The binder covers a surface made mostly of loops, with several aromatic side chains, on the 2'-5' RNA ligase of Cutibacterium. Every structure and binding effect described here is computed, and none is measured.

Target sequence: MTEDSDWQPGVVFTHTLSLTFDDEAQEVLRDVRNQLMAAGIPVLREPAHVTVAAVSTMNGVDSDLVDVGWPERVTLTTSCQLPNSDGVVALCPHHPTRPDVTRPEVAWSDTSVPAPAAVSGPLTPTTISDTSQGEGAESCSSPAAADVFRASRVPETLRRPHEALHRRLTEVGVTAFNYYGPRWWNPHVTMGYQVPPELRGRAVEFLADVVPLEVGVMGISVWCVGNGQTYALWP

Starting minibinder: SEVEAALKLMAKDIKTLKDEDFRREMEEKLREFEAEYDEIKALAAGGASEDTVEYLEAALYHRINVAIAPMRQ

Predicted complex (target, then binder):
């Protein structure tokens, strides 16, 4: 293979940094994934992790840089379809959010295939909510819509070290991709991957019985996007 | 843009694939990503906020990067 000059910093991110979990947590999560597979739901095969950054270079990114006070344990509290994803159904330490994007939700109006949660979650015909506090809110009235608008934030035990990581990356001149940056970060452990639309609801319901789930943190690992290799970076 | 660069890289990598079934699968994914990028550009031209466009591009960029990984090993 000729590794020519097409691979340049800033064009496509080259590495991800991820929180990884101890052997006990990996066994529990693998068992849950095996049960999903037994129900016909495709799962992620890689060890369970939470991506905390995607970067275009590892120059200056060492064990000391990523040692920012990560918690010893994470509590996964929520089962959800990850918005704007490739059929990802995940366990999360919070309720994932996305910016209010008014995309046509035509997929469920067609009813031929249920829309993924990222497309249909906020716009399911829900009419709960009393008098809106912000005018336009009246259009969202169902109980499901109210659940999607919850104001849950990333737990401080994850948010603080995550912000510190990104500050340090900026200080050493590393370009980090905004999707995993402090502004947009939705920490999650992928369980189902490329789940067909008709199975996503079932996957979410099954995983809802697994939370809350406390998992022990092992450290930070690096995934090399171009060749698929992983290695432990910290501790 | 990062999305345009990633799409070009994916298209280049697809041409090197030997397995016909895998190549066809990746060509279909590429078409889907290109269509999604066109929709994002249309939203931007239609006045969608910079934050909305940036988020959608970030999410698409991530999915493209994940798709490229198996093609490179």
């Amino acid at each position: 293979m000729t590794e020519d000059s097409d691979w340049q910093p800033g064009v496509v991110f080259t590495h991800t940094l991820s929180l990884t979990f101890d052997d006990e947590a990996q066994e529990v999560l693998r068992d849950v994934r095996n049960q999903l597979m037994a129900a016909g739901i495709p799962v992620l095969r890689e060890p369970a992790h939470v991506t905390v950054a995607a970067v275009s270079t590892m120059n200056g990114v060492d064990s000391d840089l990523v040692d920012v006070g990560w918690p010893e344990r994470v509590t996964l509290t929520t089962s959800c379809q990850l918005p704007n994803s490739d059929g990802v159904v995940a366990l999360c330490p919070h309720h994932p959010t996305r910016p209010d994007v008014t995309r046509p939700e035509v997929a469920w109006s067609d009813t031929s295939v249920p829309a993924p949660a990222a497309v249909s979650g906020p716009l399911t015909p829900t009419t709960i909510s009393d008098t809106s506090q912000g005018e336009g809110a009246e259009s969202c009235s169902s109980p499901a819509a109210a659940d999607v608008f919850r104001a849950s934030r990333v737990p401080e035990t994850l948010r603080r070290p995550h912000e510190a990581l990104h500050r340090r990356l900026t200080e050493v001149g590393v370009t980090a991709f905004n999707y995993y940056g402090p502004r947009w970060w939705n920490p999650h452990v992928t369980m189902g991957y490329q789940v067909p639309p008709e199975l996503r609801g079932r996957a979410v319901e099954f995983l809802a019985d697994v939370v809350p789930l406390e998992v022990g943190v092992m450290g930070i690992s690096v995934w090399c996007v171009g060749n698929g290799q992983t290695y432990a970076l910290w501790p | 843009s990062e999305v345009e660069a990633a799409l070009k890289l994916m298209a280049k990598d697809i041409k090197t694939l030997k397995d016909e079934d895998f190549r066809r699968e990746m060509e279909e994914k590429l078409r889907e990503f290109e269509a999604e990028y066109d929709e994002i550009k249309a939203l931007a031209a239609g006045g969608a906020s910079e934050d909305t466009v940036e988020y959608l591009e970030a999410a698409l960029y991530h999915r493209i990067n994940v798709a490229i990984a198996p093609m490179r090993q």

The binder's third helix supplies most of the starting interface. Each variant is made from the parent sequence, meaning the best design so far, and compared with it.

## L9Y and Y55D

What happens when helix 1 takes L9Y and helix 3 takes Y55D? Predicted affinity falls sharply. In the parent, L9 rests against target W7, and Y55 lies among target N84, R98, P99, Y179 and W184. A short, charged aspartate is probably a poor substitute for that ring, but the variant cannot be placed reliably, and either mutation could be responsible.

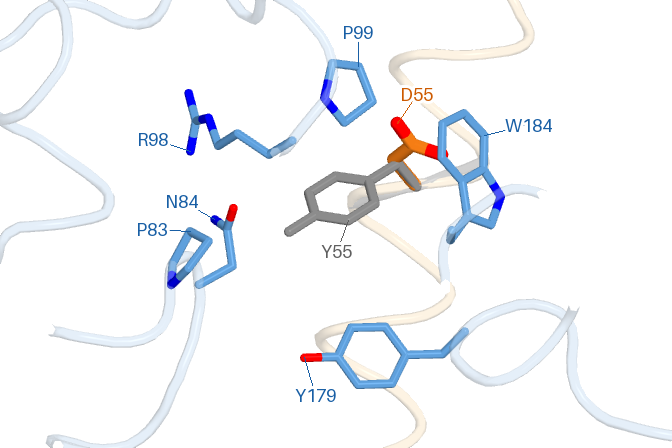
Y55D laid onto the parent's pose near target Y179 and W184, with the old side chain gray, the new one orange and target residues blue. In every panel, a dashed line is a polar contact in that particular model; the text goes by what most predictions agree on, which may be fewer bonds.

## D51L and R63E

How does helix 3 respond to D51L with R63E? The pair is predicted to destabilize the complex greatly, and no dependable binding mode emerges. Leucine cannot keep D51's salt bridge to target R183. R63 touches target S85, so a glutamate there might also be repelled by neighbouring target D86.

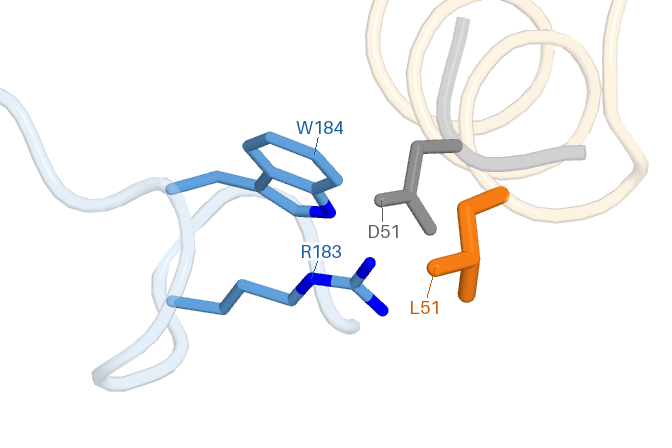
D51L laid onto the parent's pose beside target R183 and W184.

## R63Q and R72F

What comes of replacing two arginines through R63Q and R72F? Predicted affinity holds about level, and the parent stays. Q63 hydrogen-bonds to the backbone of target N84 in place of touching S85, while F72 loses the arginine's faint contact with target W7. The binder shifts, gaining some contacts and shedding others, which may balance out.

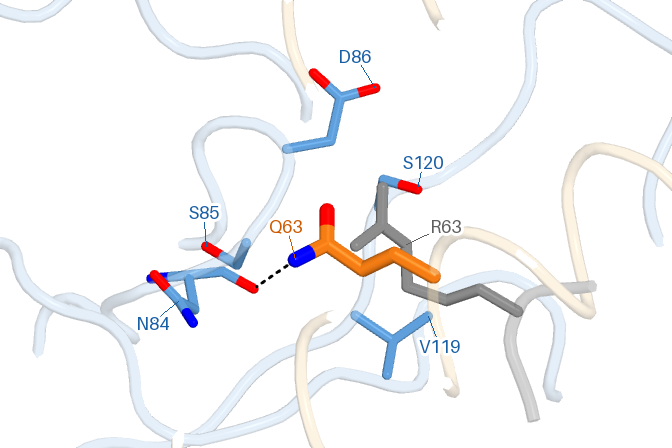
R63Q beside target N84, S85 and D86.

## E54R and Y61E

What do E54R and Y61E do to helix 3? They bring a large drop in predicted affinity, with no trustworthy placement. E54 hydrogen-bonds to target N178 and pairs with target R183, which an arginine would likely repel. Y61E puts a charge where the ring meets target V11 and F177, a second possible cause.

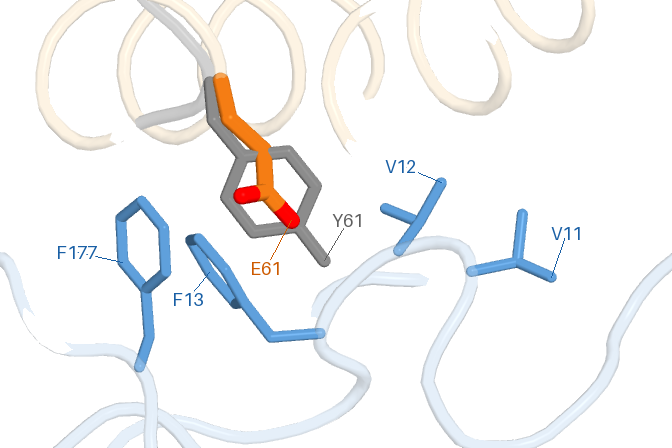
Y61E laid onto the parent's pose near target V11, V12, F13 and F177.

## A5S and K12H

Do A5S and K12H on helix 1 make a difference? Predicted affinity is essentially unchanged, and neither is kept. Binder position 5 goes from grazing target V11 to grazing G10. H12 still touches target D4 without the lysine's salt bridge, which suggests that this bridge contributes little.

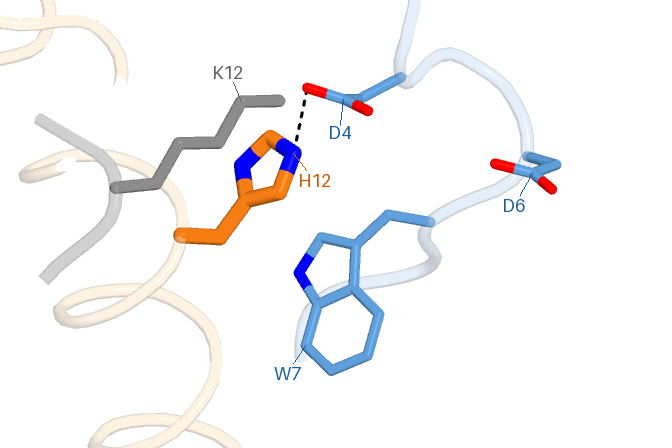
K12H beside target D4, D6 and W7.

## E2A and E54Y

How does the binder fare with E2A and E54Y? Its predicted affinity falls steeply, and its position becomes uncertain. E2 only brushes target G10 and V11, so suspicion rests on E54Y, which removes the charge that pairs with target R183 and adds bulk. The variant does not separate the two.

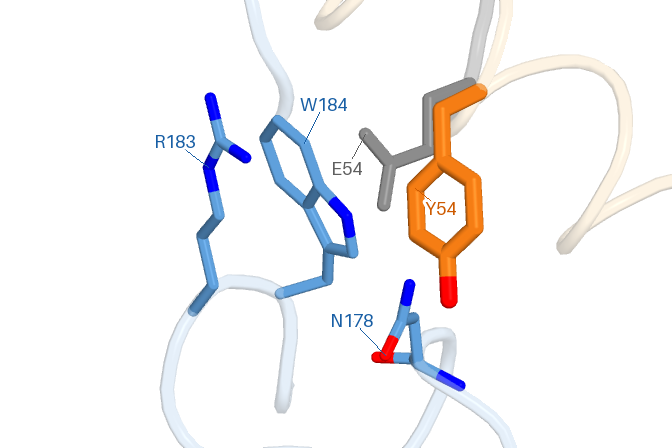
E54Y laid onto the parent's pose near target N178, R183 and W184.

## E2T and V66I

What follows from E2T in helix 1 and V66I in helix 3? Predicted affinity rises, and both enter the parent sequence. T2 settles against target P9. Where V66 scarcely reaches target Y193, I66 meets target F13 and W223, whose rings suit a larger hydrophobic side chain. Both marginal positions now make real contact, and either may help, as may a shift that brings binder A58 against target W184.

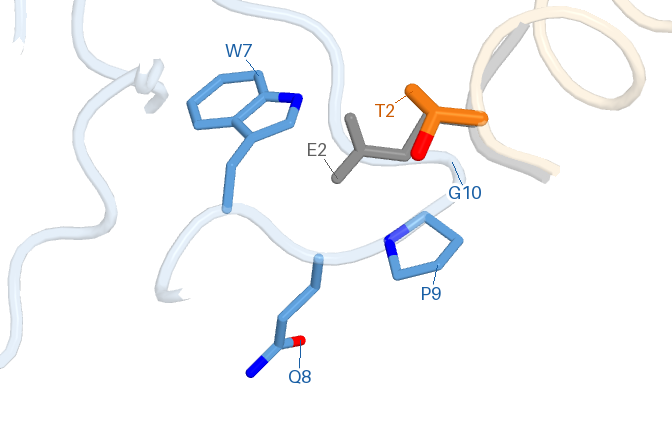
E2T near target Q8, P9 and G10, with the old binder laid onto the new pose.

## E54G and H62F

What is the effect of E54G together with H62F? They are predicted to destabilize the complex. Glycine gives up the salt bridge to target R183 and most contact with W184, and it generally weakens helices. F62 stays among target F13, F177 and Y180 but cannot make the histidine's hydrogen bond to Y180. Either polar loss could matter.

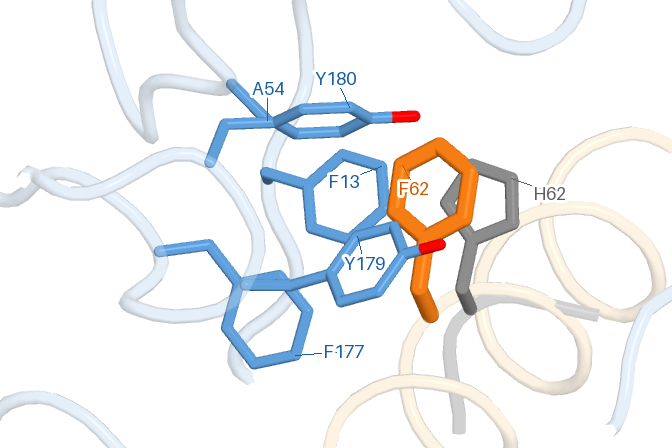
H62F among target F13, F177, Y179 and Y180.

## Y55F and H62Q

Where do Y55F and H62Q lead? Predicted affinity falls a long way, leaving no reliable model of the complex. Y55, which lies against target Y179 and W184, loses only its hydroxyl. H62 loses the ring that nestles among the target's aromatics. That seems the larger disturbance, though the hydroxyl cannot be cleared of a role.

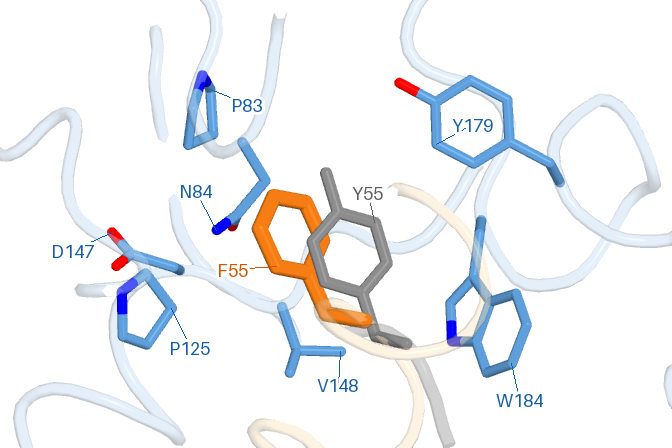
Y55F laid onto the parent's pose near target N84, Y179 and W184.

## D21S and Y61L

What about D21S in helix 2 with Y61L in helix 3? Predicted affinity rises greatly, and this variant becomes the parent. Binder position 21 has no lasting target contact in either form. L61 keeps the tyrosine's contact with target F177 but gives up W7 and the hydrogen bond to the V11 backbone, which binder N65 now makes. The smaller leucine plausibly lets the helix seat better, although D21S may contribute indirectly.

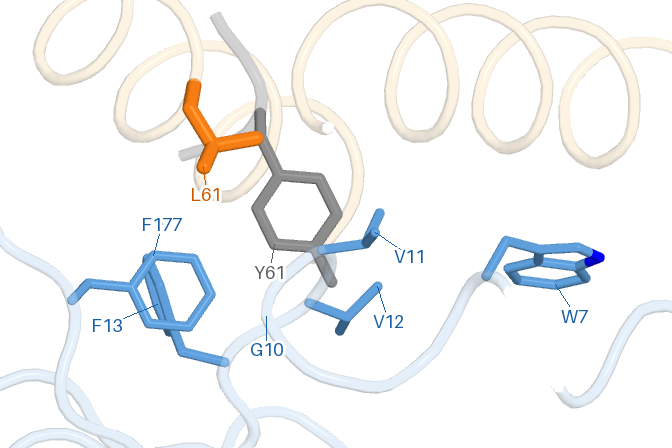
Y61L beside target W7, V11, V12 and F177.

## Y55M and Q73K

How does the complex take Y55M and Q73K? It is predicted to be strongly destabilized. The binder adopts a different arrangement, with M55 against target F13, F177, Y180 and V225 instead of the tyrosine's partners, N84 and W184. At the binder's tip, K73 loses a light touch on target V225 through G228. The tyrosine may help hold the helix in register.

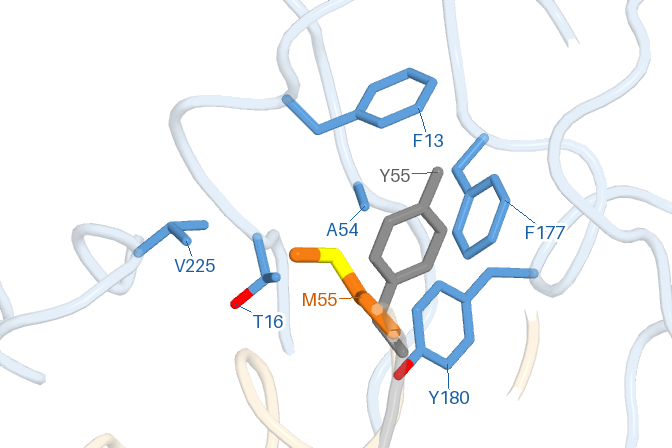
Y55M near target F13, F177, Y180 and V225, with the old binder laid onto the new pose.

## A58Y and H62R

What do the larger side chains of A58Y and H62R bring? Predicted affinity falls. A58 touches only target Y179, whereas Y58 also reaches F177 and hydrogen-bonds to N178. R62 stays in the target's aromatic cluster but loses the hydrogen bond to Y180. The added contacts apparently fail to pay for that loss, for crowding, or for a partly buried charge.

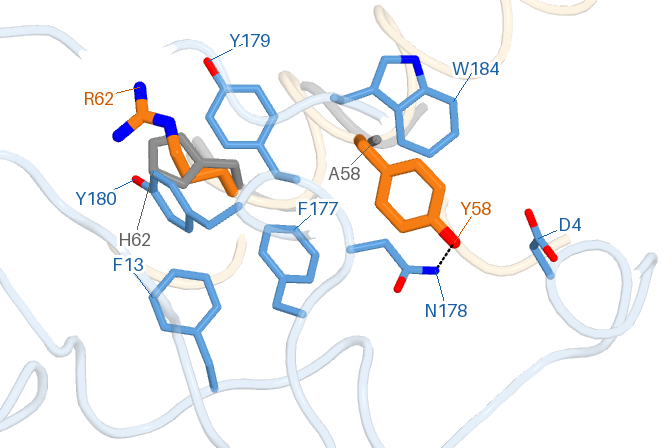
H62R and A58Y among target F13, F177, N178, Y179 and Y180.

## A58F and H62D

And if the same positions take A58F and H62D? The fall in predicted affinity is large. F58 spreads over target F177, N178, Y179 and W184. D62 keeps a hydrogen bond to target Y180 but no longer reaches F13. That bond alone is evidently not enough, and a carboxylate among aromatic rings is probably costly, though the bulk of F58 may share the blame.

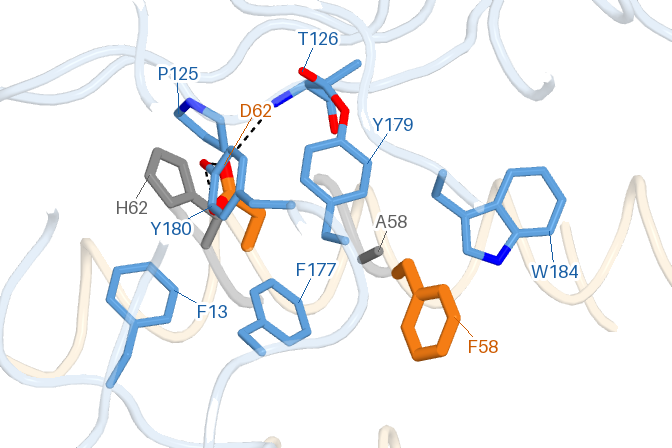
H62D and A58F among target F13, F177, Y179, Y180 and W184.

## A58N and N65S

Does pairing A58N with N65S change the picture? Predicted affinity stays about the same, so the parent is retained. N58 adds target F177 to the contact with Y179. S65 still touches target F13 but lacks the asparagine's hydrogen bonds to the V11 and F13 backbone. Those bonds may be dispensable, or offset by new contacts such as binder L61 with target V12.

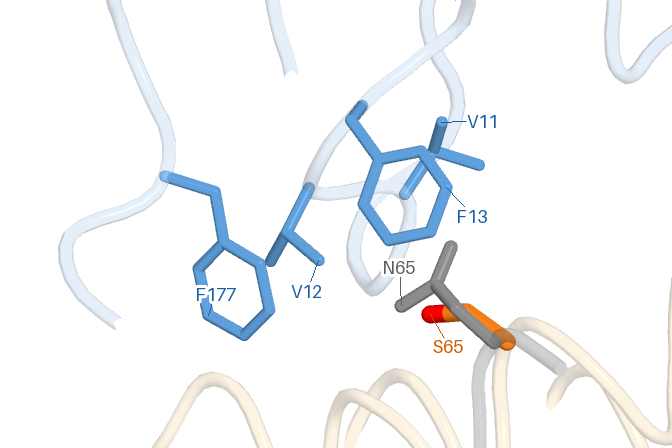
N65S beside target V11, V12 and F13.

## E36D and N65Y

What results from E36D with N65Y? This pair is predicted to destabilize the complex. Position 36 on helix 2 stays out of steady contact. Y65 lies along target V11, V12 and F13 without the backbone hydrogen bonds. Since the serine variant also lacks them and holds level, the ring's size is the likelier problem.

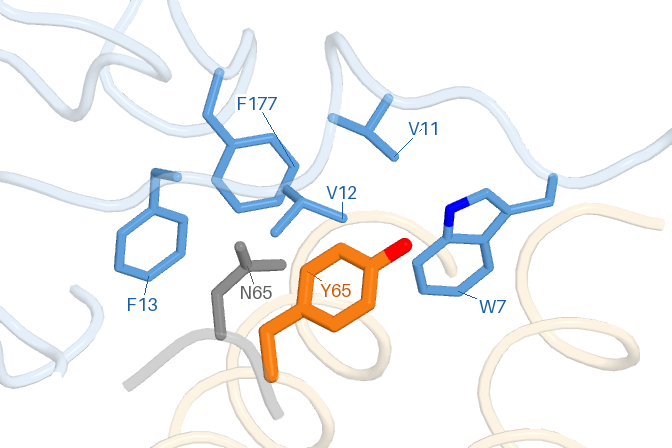
N65Y beside target V11, V12 and F13.

## E25Q and E39K

Do E25Q and E39K on helix 2 matter? Predicted affinity rises, and both are carried forward. Neither position holds a steady target contact in the parent or the variant, so direct contacts do not explain the gain. The binder shifts, setting its A5, A6 and L9 against target P9, G10 and Q8, respectively. A more positive binder surface might play a part.

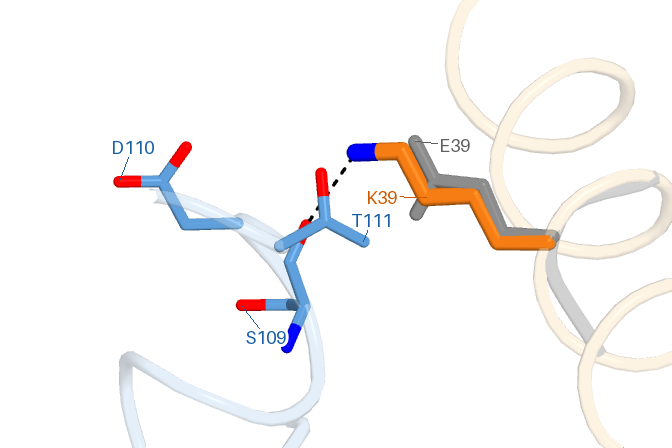
E39K with target S109, D110 and T111, the old binder laid onto the new pose.

## What the target asks for

The best design combines E2T, D21S, E25Q, E39K, Y61L and V66I. Its predicted affinity is far above that of the start, and its interface is modelled with confidence.

Final sequence: STVEAALKLMAKDIKTLKDESFRRQMEEKLREFEAEYDKIKALAAGGASEDTVEYLEAALLHRINIAIAPMRQ

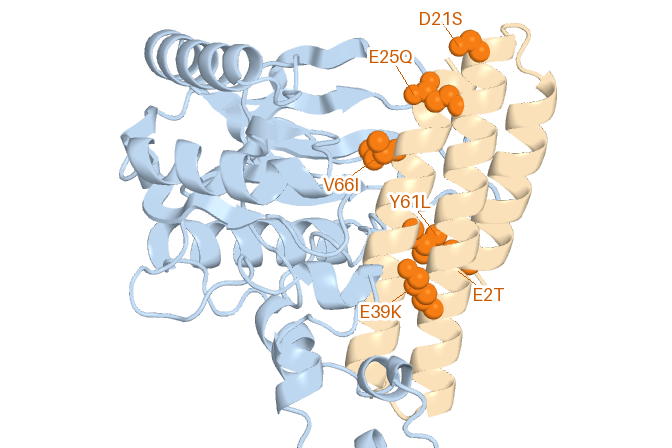
The final complex, with the target pale blue, the binder pale orange and side chains that differ from the start as orange spheres.

The predictions favor a third helix fitted to the target's aromatic residues, though paired mutations make each single preference an inference. At the centre, binder H62 offers a ring to target F13, F177, Y179 and Y180, plus a hydrogen bond to Y180. Around it, the favored binder has tyrosine at 55 against target W184, a small residue at 58, leucine at 61 against target V12 and F177, a compact polar residue at 65, and isoleucine at 66 against target F13 and W223. Its acidic D51 and E54 pair with target R183, and its K29 with target D86.

The predictions argue against replacing binder D51, E54, Y55 or H62, placing charges at 55, 61 or 62, and putting large rings at 58 or 65, even when those rings touch more of the target.